The target is glucosamine 6-phosphate N-acetyltransferase from Pentapetalae, possibly a single domain of it, with the sequence: MATEPSFQVRKLQLSDKGKGFIELMRQLSVGDPISDEDFVQRFQELSSHGDDDLICVIEDERQSKIIATGCVFVEKKLLRNCGKVGHIEDVVVDSSARLGMKIVEFLADHARYRGCYKVILDCSSENKAFYERCGFREKEIQMVQYFV

The starting binder is an antibody Fv with the sequence: VH: DVQLQESGPSLVKPSQTLSLTCSVTGDDFGSYSWSWIRKFPGNRLEYMGYVYALDYTAYNPSLKSRISITRDTSKNQYYLDLNSVTTEDTATYYCANLRLNYWGQGTLVTVSA VL: DIVLTQSPATLSVTPGNSVSLSCRASQSIDEALHWYQQKSHESPRLLIKYADELVSGIPSRFRGRGRGTRFRLSINSVETEDFGMYFCQQDISQLATFGGGTKLEIK

Computed backbone of the complex, before any changes:
Amino acid sequence: MATEPSFQVRKLQLSDKGKGFIELMRQLSVGDPISDEDFVQRFQELSSHGDDDLICVIEDERQSKIIATGCVFVEKKLLRNCGKVGHIEDVVVDSSARLGMKIVEFLADHARYRGCYKVILDCSSENKAFYERCGFREKEIQMVQYFV
Amino acid sequence: DVQLQESGPSLVKPSQTLSLTCSVTGDDFGSYSWSWIRKFPGNRLEYMGYVYALDYTAYNPSLKSRISITRDTSKNQYYLDLNSVTTEDTATYYCANLRLNYWGQGTLVTVSA
Amino acid sequence: DIVLTQSPATLSVTPGNSVSLSCRASQSIDEALHWYQQKSHESPRLLIKYADELVSGIPSRFRGRGRGTRFRLSINSVETEDFGMYFCQQDISQLATFGGGTKLEIK
């Protein structure tokens, strides 16, 4: 038997807002939690992009609680004969690096399925080793300019 | 660690369907993509296709009309069906996940009358 | 699709000597090129990922280099355990492809 119950990665559903999804997302950002109404509105906006915007989750079915999440979106480019690049964002795991690896692998596979020639992400130096175990390698440096 | 094992017949007659099973142990099956790869007697490797979560698949165009890859997450198994085989389909068949570097032991399937 | 061409098809070498194997891609694949070794009756063994990253547990006598369309695998001071088949593999496209292989054999 694996070290954990059979945790399956699946697409985010509207009902997940009642399973602690918003609380899990708070681990990524400071500030007030989003309202249920804002969640529904943004979920509908993202869903209108089809499989080019994908949020996935892992649910602990014993507790009906979302315990991991991440997302990927597809950037369409003119380079590489109108190539595509997947971008992994917002990976959050309640307790286990193993669940994080499952999320990251699912998102990378989805980018491949969508025809992306690569998938990329940004991470802190403390998370570098984790993503290297997921098959990523260091390439570029993130540059940021804030408008707030 | 993840372990993969192929099972199925070692001999199949021409025009029949070759059906193989890959059993996955040691990790949660449903999160990963799973591939079939074969090695011909002349040591040439061919990537056949994969299935991943959401049951999406992609197949080698040379096999597209004959191949089906499916999975059963309740059994931690995924399957290869290759229709209308000929002697040219004689090969060692591997289940694999290349990105994570998981390989089965391989199973030799001979197609002969 | 992306075609990988390996040369030479067979390479005979005396143990202790060094060799270099070639893989050429039909179009640029950046560094998305991986090298495998396969001995008789074994599954392929990953040696090098992303053109130049040595896989943990692989001897340092193996070295990869290249980018774009031209890649090489070098083995310094070949040991008897190194004889077998060597394959390059790309995964920049949805479906992986393999080169035709180079057989490394004792001279």
């Amino acid at each position: 038997m694996a070290t954990e119950p059979s945790f399956q990665v699946r697409k985010l559903q509207l009902s997940d807002k009642g399973k602690g999804f918003i609380e899990l997302m708070r681990q990524l950002s400071v500030g007030d939690p989003i309202s249920d109404e804002d969640f529904v509105q943004r979920f509908q906006e993202l869903s209108s992009h089809g499989d080019d915007d994908l949020i996935c989750v892992i649910e602990d079915e014993r507790q009906s609680k979302i315990i991991a999440t991440g997302c990927v979106f597809v950037e369409k480019k003119l380079l590489r004969n109108c190539g595509k690049v997947g971008h992994i964002e917002d990976v959050v795991v309640d307790s286990s690096a193993r669940l994080g690896m499952k999320i990251v692998e699912f998102l990378a596979d989805h980018a491949r399925y969508r025809g992306c020639y690569k998938v990329i992400l940004d991470c802190s130096s403390e998370n570098k080793a984790f993503y290297e175990r997921c098959g990523f390698r260091e390439k570029e440096i993130q540059m940021v300019q804030y408008f707030v | 660690d993840v372990q993969l094992q192929e099972s199925g017949p070692s001999l199949v007659k021409p025009s029949q369907t070759l059906s193989l099973t890959c059993s996955v142990t040691g990790d949660d099956f449903g999160s990963y993509s799973w591939s079939w790869i074969r090695k011909f007697p002349g040591n040439r490797l061919e990537y056949m296709g994969y299935v991943y979560a959401l049951d999406y698949t992609a197949y080698n165009p040379s096999l597209k009309s004959r191949i089906s890859i499916t999975r059963d997450t309740s059994k931690n198994q995924y399957y290869l069906d290759l229709n209308s085989v000929t002697t040219e389909d004689t090969a060692t068949y591997y289940c694999a996940n290349l990105r994570l570097n998981y390989w089965g032991q391989g199973t030799l399937v001979t197609v002969s009358a | 699709d992306i075609v990988l061409t390996q040369s030479p098809a067979t390479l005979s070498v005396t143990p202790g000597n060094s060799v270099s194997l070639s893989c050429r891609a039909s179009q640029s694949i950046d560094e998305a090129l991986h090298w495998y070794q396969q001995k008789s009756h074994e599954s392929p063994r990953l040696l090098i990922k992303y053109a130049d990253e040595l896989v943990s547990g692989i001897p340092s006598r193996f070295r990869g280099r290249g980018r774009g369309t031209r890649f090489r695998l070098s083995i310094n001071s070949v040991e008897t355990e190194d004889f077998g088949m060597y394959f390059c593999q790309q995964d920049i496209s949805q479906l992986a492809t393999f080169g035709g292989g180079t057989k490394l054999e004792i001279k």

The site centers on a target helix bearing Arg98, Lys102, Glu105, Phe106, Asp109, His110, Arg112 and Tyr113. The VH loops cover this helix and reach the target's Lys11 and Asp51, while VL meets a basic flank formed by Arg80, Arg137 and Lys139. Binder residues are marked VH or VL, and all others belong to the target. Numbering is sequential along each chain and follows no antibody scheme. All structures here are predicted, and the verdicts on binding are computed from them rather than measured.

## Round 1: VH 98

Changing VH leucine 98 to tyrosine is computed to be unfavorable relative to the starting design. The leucine, in CDR-H3, has no consistent partner on the target, and the variant cannot be placed reliably, so the contacts offer no explanation. The starting sequence remains the working design.

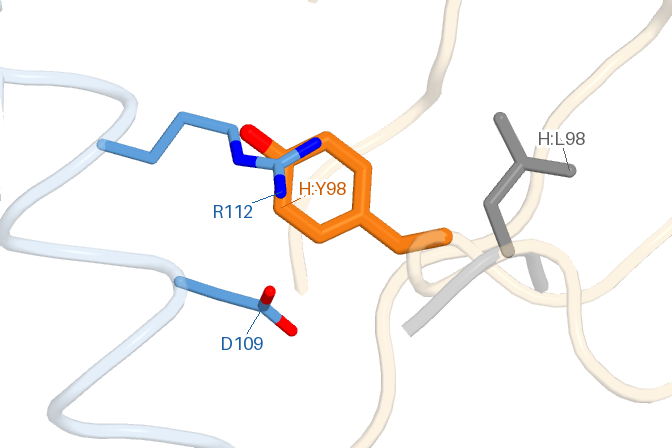
VH leucine 98 (gray) to tyrosine (orange), with the variant laid onto the earlier pose and target residues Asp109 and Arg112 in blue. The close-ups each come from a single predicted structure, whose polar contacts are dashed; the text follows the consensus of the predictions, so the two can differ.

## Round 2: VH 101

The edit of VH asparagine 101 to glutamine is predicted to boost binding and is kept. Neither amide holds a steady contact with the target, so the effect is probably indirect, perhaps a shift in CDR-H3. VH Leu98 now rests against Asp109 and Arg112, although VH Tyr50 leaves Arg112 and VH Arg99 loses its salt bridge to Glu105.

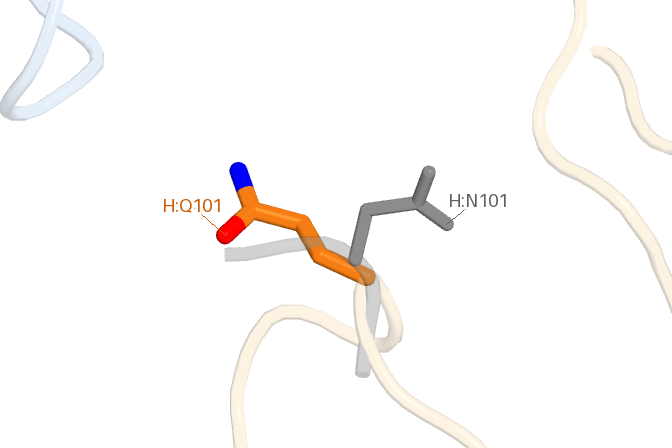
VH asparagine 101 to glutamine, with no target residue near enough to draw.

## Round 3: VH 52

VH tyrosine 52 to threonine comes out ahead in the prediction and joins the working design. The CDR-H2 tyrosine lies against Phe106, Asp109, His110 and Tyr113 and hydrogen-bonds to His110, whereas threonine only grazes Tyr113. Its neighbors gain, however: VH Tyr50 returns to Arg112, VH Leu54 meets the target's Leu54, and VH Tyr56 hydrogen-bonds to Lys11. A smaller residue may let the whole loop settle better.

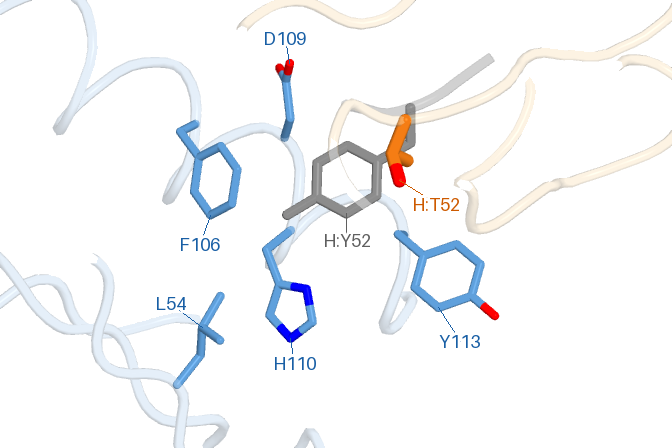
VH tyrosine 52 to threonine, with target Leu54, Phe106, Asp109, His110 and Tyr113.

## Round 4: VH 56, 57 and 98

Together, VH tyrosine 56 to phenylalanine, VH threonine 57 to phenylalanine and VH leucine 98 to alanine are far inferior by the score. Lacking a hydroxyl, VH Phe56 cannot keep the hydrogen bonds to Lys11 and Asp51. VH Ala98 gives up the packing against Asp109 and Arg112, and VH Phe57 merely brushes Tyr113, as threonine does. Either loss could matter, but the edits cannot be separated, and none is retained.

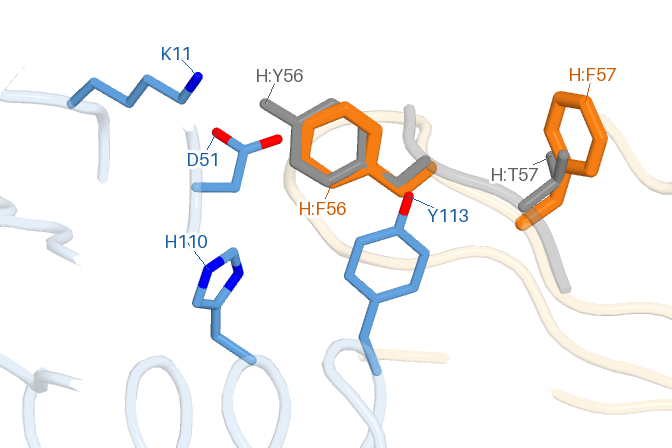
VH tyrosine 56 and threonine 57 each to phenylalanine, with target Lys11, Asp51, His110 and Tyr113.

## Round 5: VH 54 and 56, VL 30

Combining VH leucine 54 to tryptophan, VH tyrosine 56 to leucine and VL aspartate 30 to glycine is predicted to diminish binding sharply. No dependable pose emerges, so only the old contacts can be read. The edits replace a leucine nestled against the target's Lys11, Leu54 and Phe106, a hydrogen-bond partner of Lys11 and Asp51, and an acid paired with Arg80. The working design keeps all three original residues.

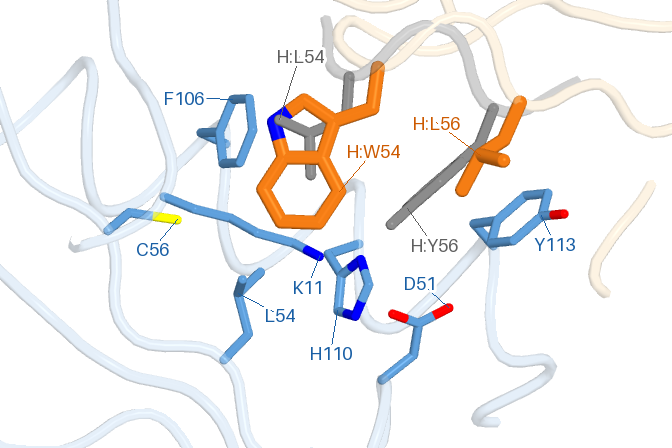
VH leucine 54 to tryptophan and VH tyrosine 56 to leucine, with target residues including Lys11, Asp51, Leu54 and Phe106.

## Round 6: VH 53

VH alanine 53 to proline comes out about level in the prediction and is not adopted. Both compact side chains sit against Phe106. Elsewhere, VH Thr52 closes on Tyr113, while the hydrogen bond from VH Ser33 to Asp109 and some neighboring packing disappear, apparently at little net cost.

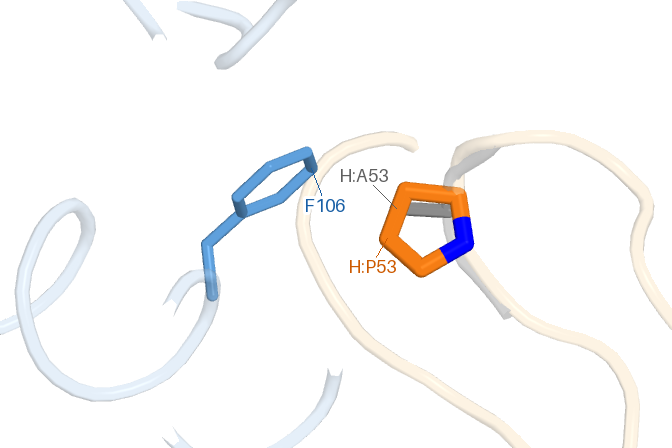
VH alanine 53 to proline, beside target Phe106.

## Round 7: VH 98

On the present working design, VH leucine 98 to tyrosine is computed to be strongly unfavorable. The ring keeps the packing against Asp109 and Arg112 and adds a hydrogen bond to the latter. Yet VH Tyr32 leaves Glu105, VH Ser33 loses its bond to Asp109, and VH Tyr50 leaves Arg112. In these surroundings the larger residue may fit only at its neighbors' expense, and leucine stays.

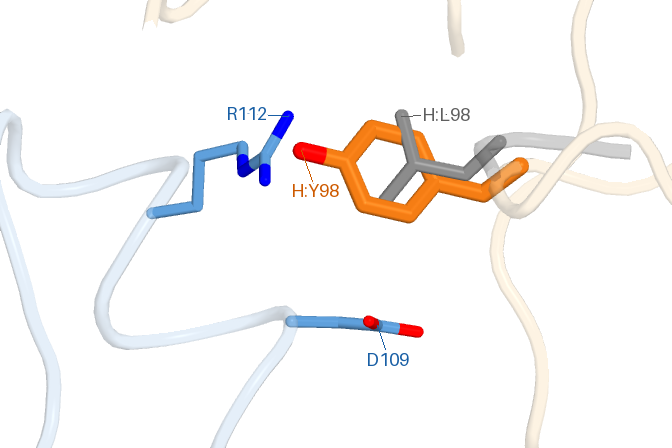
VH leucine 98 to tyrosine, with target Asp109 and Arg112.

## Round 8: VH 50, 56 and 98

The set of VH tyrosine 50 to isoleucine, VH tyrosine 56 to glutamine and VH leucine 98 to tyrosine is superior by the score, and all three are carried forward. VH Ile50 relinquishes Arg112, while VH Tyr98 lies against Asp109 and Arg112 and bonds to the arginine through its own backbone. VH Gln56 preserves the hydrogen bond to Asp51 and the packing with Tyr113, though not the contacts with Lys11 and His110. The backbone of VH Thr57 gains a bond to Tyr113.

One inference is that tyrosines at VH 50 and 98 compete for room near Arg112, so that removing one accommodates the other. No variant isolates this effect from the glutamine's.

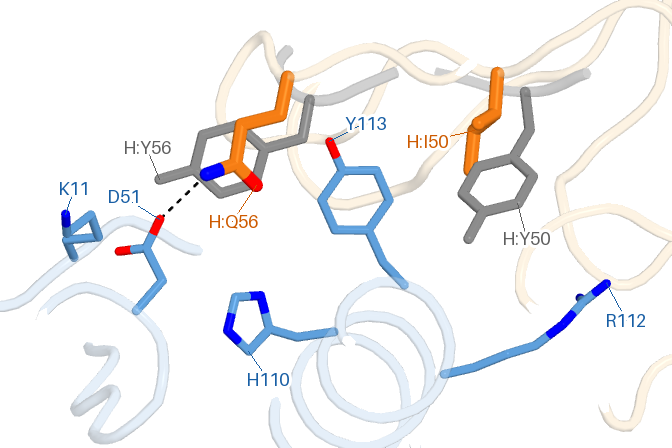
VH tyrosine 56 to glutamine and VH tyrosine 50 to isoleucine, with target Lys11, Asp51, His110, Arg112 and Tyr113.

## Round 9: VH 53

With VH alanine 53 to phenylalanine, the design falls far behind in the prediction. The ring contacts Phe106 as alanine does, but the adjacent VH Leu54 loses its own contact with that residue. Bulk here seems to displace useful hydrophobic packing, and the edit is dropped.

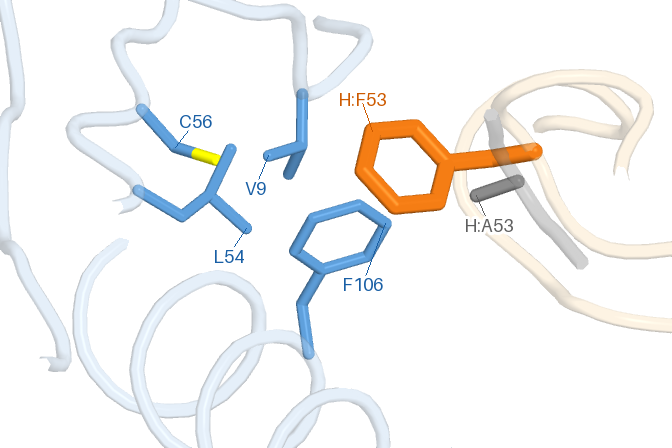
VH alanine 53 to phenylalanine, with target Val9, Leu54, Cys56 and Phe106.

## Round 10: VH 28 and 53, VL 53

Made jointly, VH aspartate 28 to histidine, VH alanine 53 to proline and VL glutamate 53 to aspartate are computed to be favorable and enter the working design. VH Pro53 stays against Phe106 and gains a backbone hydrogen bond to Gln8, while VH Leu54 reaches Arg10. VH His28 and VL Asp53 forfeit salt bridges to Lys102 and Arg137 respectively, keeping only glancing contact. Those bridges appear dispensable here, but no single edit can be credited, particularly as proline alone is neutral in round 6.

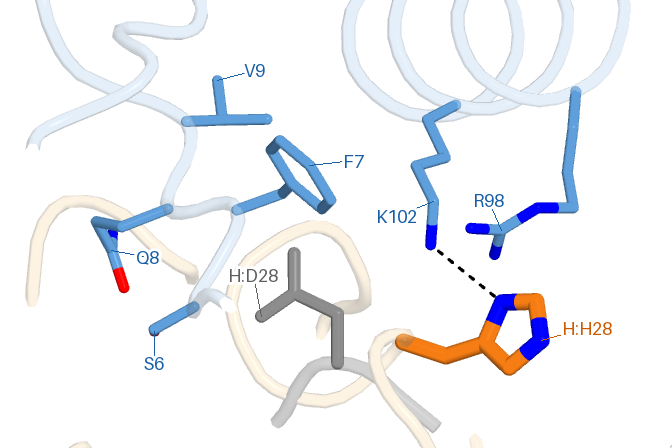
VH aspartate 28 to histidine, with target Ser6 through Val9, Arg98 and Lys102.

## Round 11: VH 98

VH tyrosine 98 to proline is predicted to diminish binding greatly and is discarded. The variant yields no trustworthy pose. Proline removes the ring that lies against Asp109 and Arg112, and it constrains a stretch of backbone that bonds to Arg112, so it plausibly disturbs both the packing and the shape of CDR-H3.

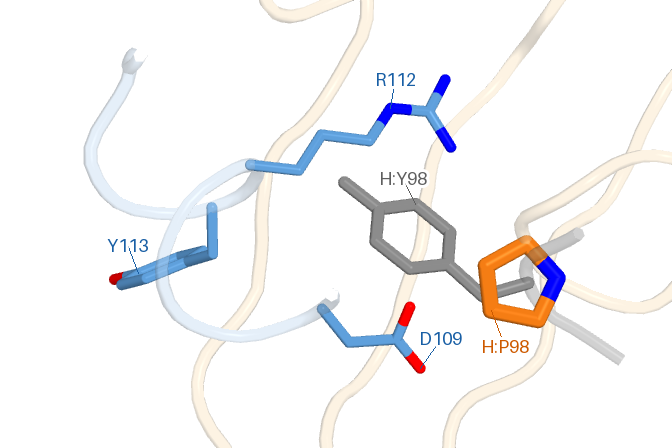
VH tyrosine 98 to proline, with target Asp109, Arg112 and Tyr113.

## Round 12: VH 56

Reverting VH glutamine 56 to tyrosine is markedly inferior by the score, so glutamine remains. The glutamine bonds to Asp51 and leans on Tyr113, whereas the variant's placement is too uncertain to interpret. Tyrosine makes both contacts in earlier designs, which suggests that the edits adopted from round 8 onward leave the ring less well accommodated.

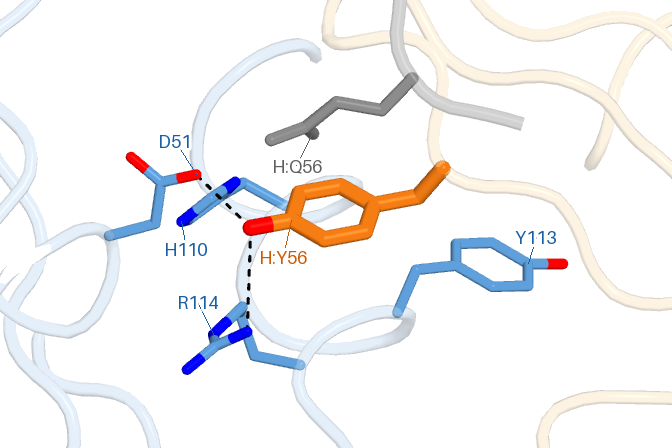
VH glutamine 56 to tyrosine, with target Asp51, His110, Tyr113 and Arg114.

## Round 13: VH 30

VH glycine 30 to phenylalanine comes out behind in the prediction and is set aside. The CDR-H1 glycine forms a backbone-to-backbone hydrogen bond with Val9, which phenylalanine trades for packing against Gln8. The absence of a side chain may be what lets the two backbones meet at this point.

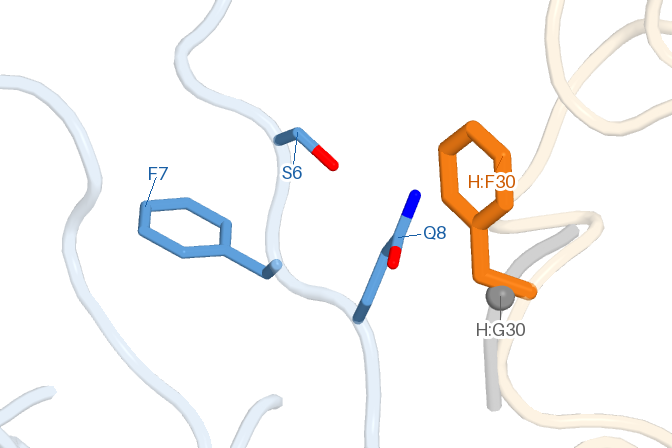
VH glycine 30 to phenylalanine, with target Ser6, Phe7 and Gln8.

## Round 14: VH 28

Changing VH histidine 28 to tyrosine is computed to be roughly neutral, and histidine is retained. Histidine only skims Arg98 and Lys102, while tyrosine lies against Phe7, Leu99 and Lys102. The added contact brings no clear predicted benefit, for reasons the contacts do not reveal.

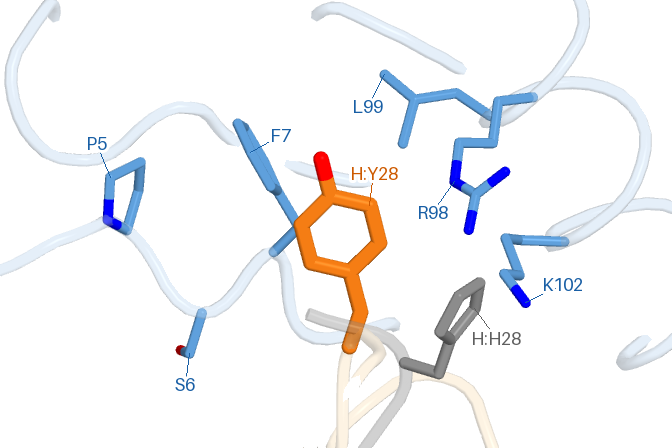
VH histidine 28 to tyrosine, with target residues including Phe7, Arg98, Leu99 and Lys102.

## Round 15: VH 30, VL 53 and 92

The combination of VH glycine 30 to leucine, VL aspartate 53 to leucine and VL isoleucine 92 to lysine is computed to be highly unfavorable and is not kept. VH Leu30 rests on Gln8 and bonds to the backbone of Phe7 instead of Val9, while VL Leu53, like the aspartate, scarcely reaches Arg137. VL Lys92 abandons the packing against Tyr117 and brings a positive charge near Arg80, which also loses its salt bridge to VL Asp30. Repulsion and the shifted backbone bond may both contribute.

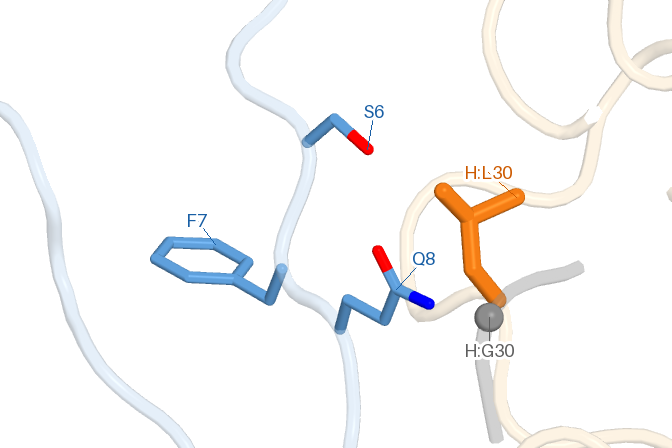
VH glycine 30 to leucine, with target Ser6, Phe7 and Gln8.

## The resulting design and the target's preferences

The best design overall is the one from round 10, which comes out far ahead of the start and has a confidently predicted interface. It carries VH His28, Ile50, Thr52, Pro53, Gln56, Tyr98 and Gln101, together with VL Asp53, and its sequence is: VH: DVQLQESGPSLVKPSQTLSLTCSVTGDHFGSYSWSWIRKFPGNRLEYMGIVTPLDQTAYNPSLKSRISITRDTSKNQYYLDLNSVTTEDTATYYCANYRLQYWGQGTLVTVSA VL: DIVLTQSPATLSVTPGNSVSLSCRASQSIDEALHWYQQKSHESPRLLIKYADDLVSGIPSRFRGRGRGTRFRLSINSVETEDFGMYFCQQDISQLATFGGGTKLEIK

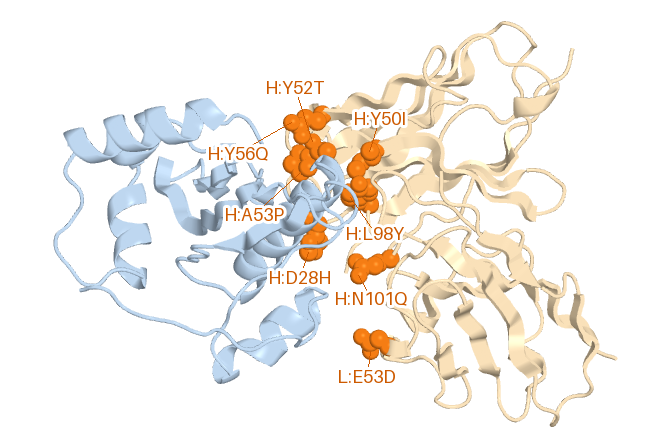
The final complex, with the target pale blue, the binder pale orange and the side chains that differ from the start as orange spheres.

The predictions favor a binder whose VH loops fit the central helix without crowding one another. In CDR-H2 this means a small residue at VH 52, alanine or proline at VH 53 beside Phe106, leucine at VH 54 on the same hydrophobic patch, and a hydrogen-bond donor for Asp51 at VH 56, where glutamine suits the final setting. VH 98 needs enough bulk to reach Asp109 and Arg112, though tyrosine is favored only alongside VH Ile50 and Gln56. Glycine at VH 30 permits backbone pairing with Val9, and glutamine at VH 101 seems to help indirectly.

Complementary charges complete the modelled interface: VH Asp27 with Arg98 and Lys102, VH Arg99 with Asp109, VL Asp30 with Arg80, and VL Asp52 with Arg137, although none is tested alone. The predictions argue against bulk at VH 30 or 53 and against proline at VH 98. Less certainly, they also disfavor a positive charge at VL 92, where a hydrophobic side chain can rest on Tyr117 without repelling Arg80.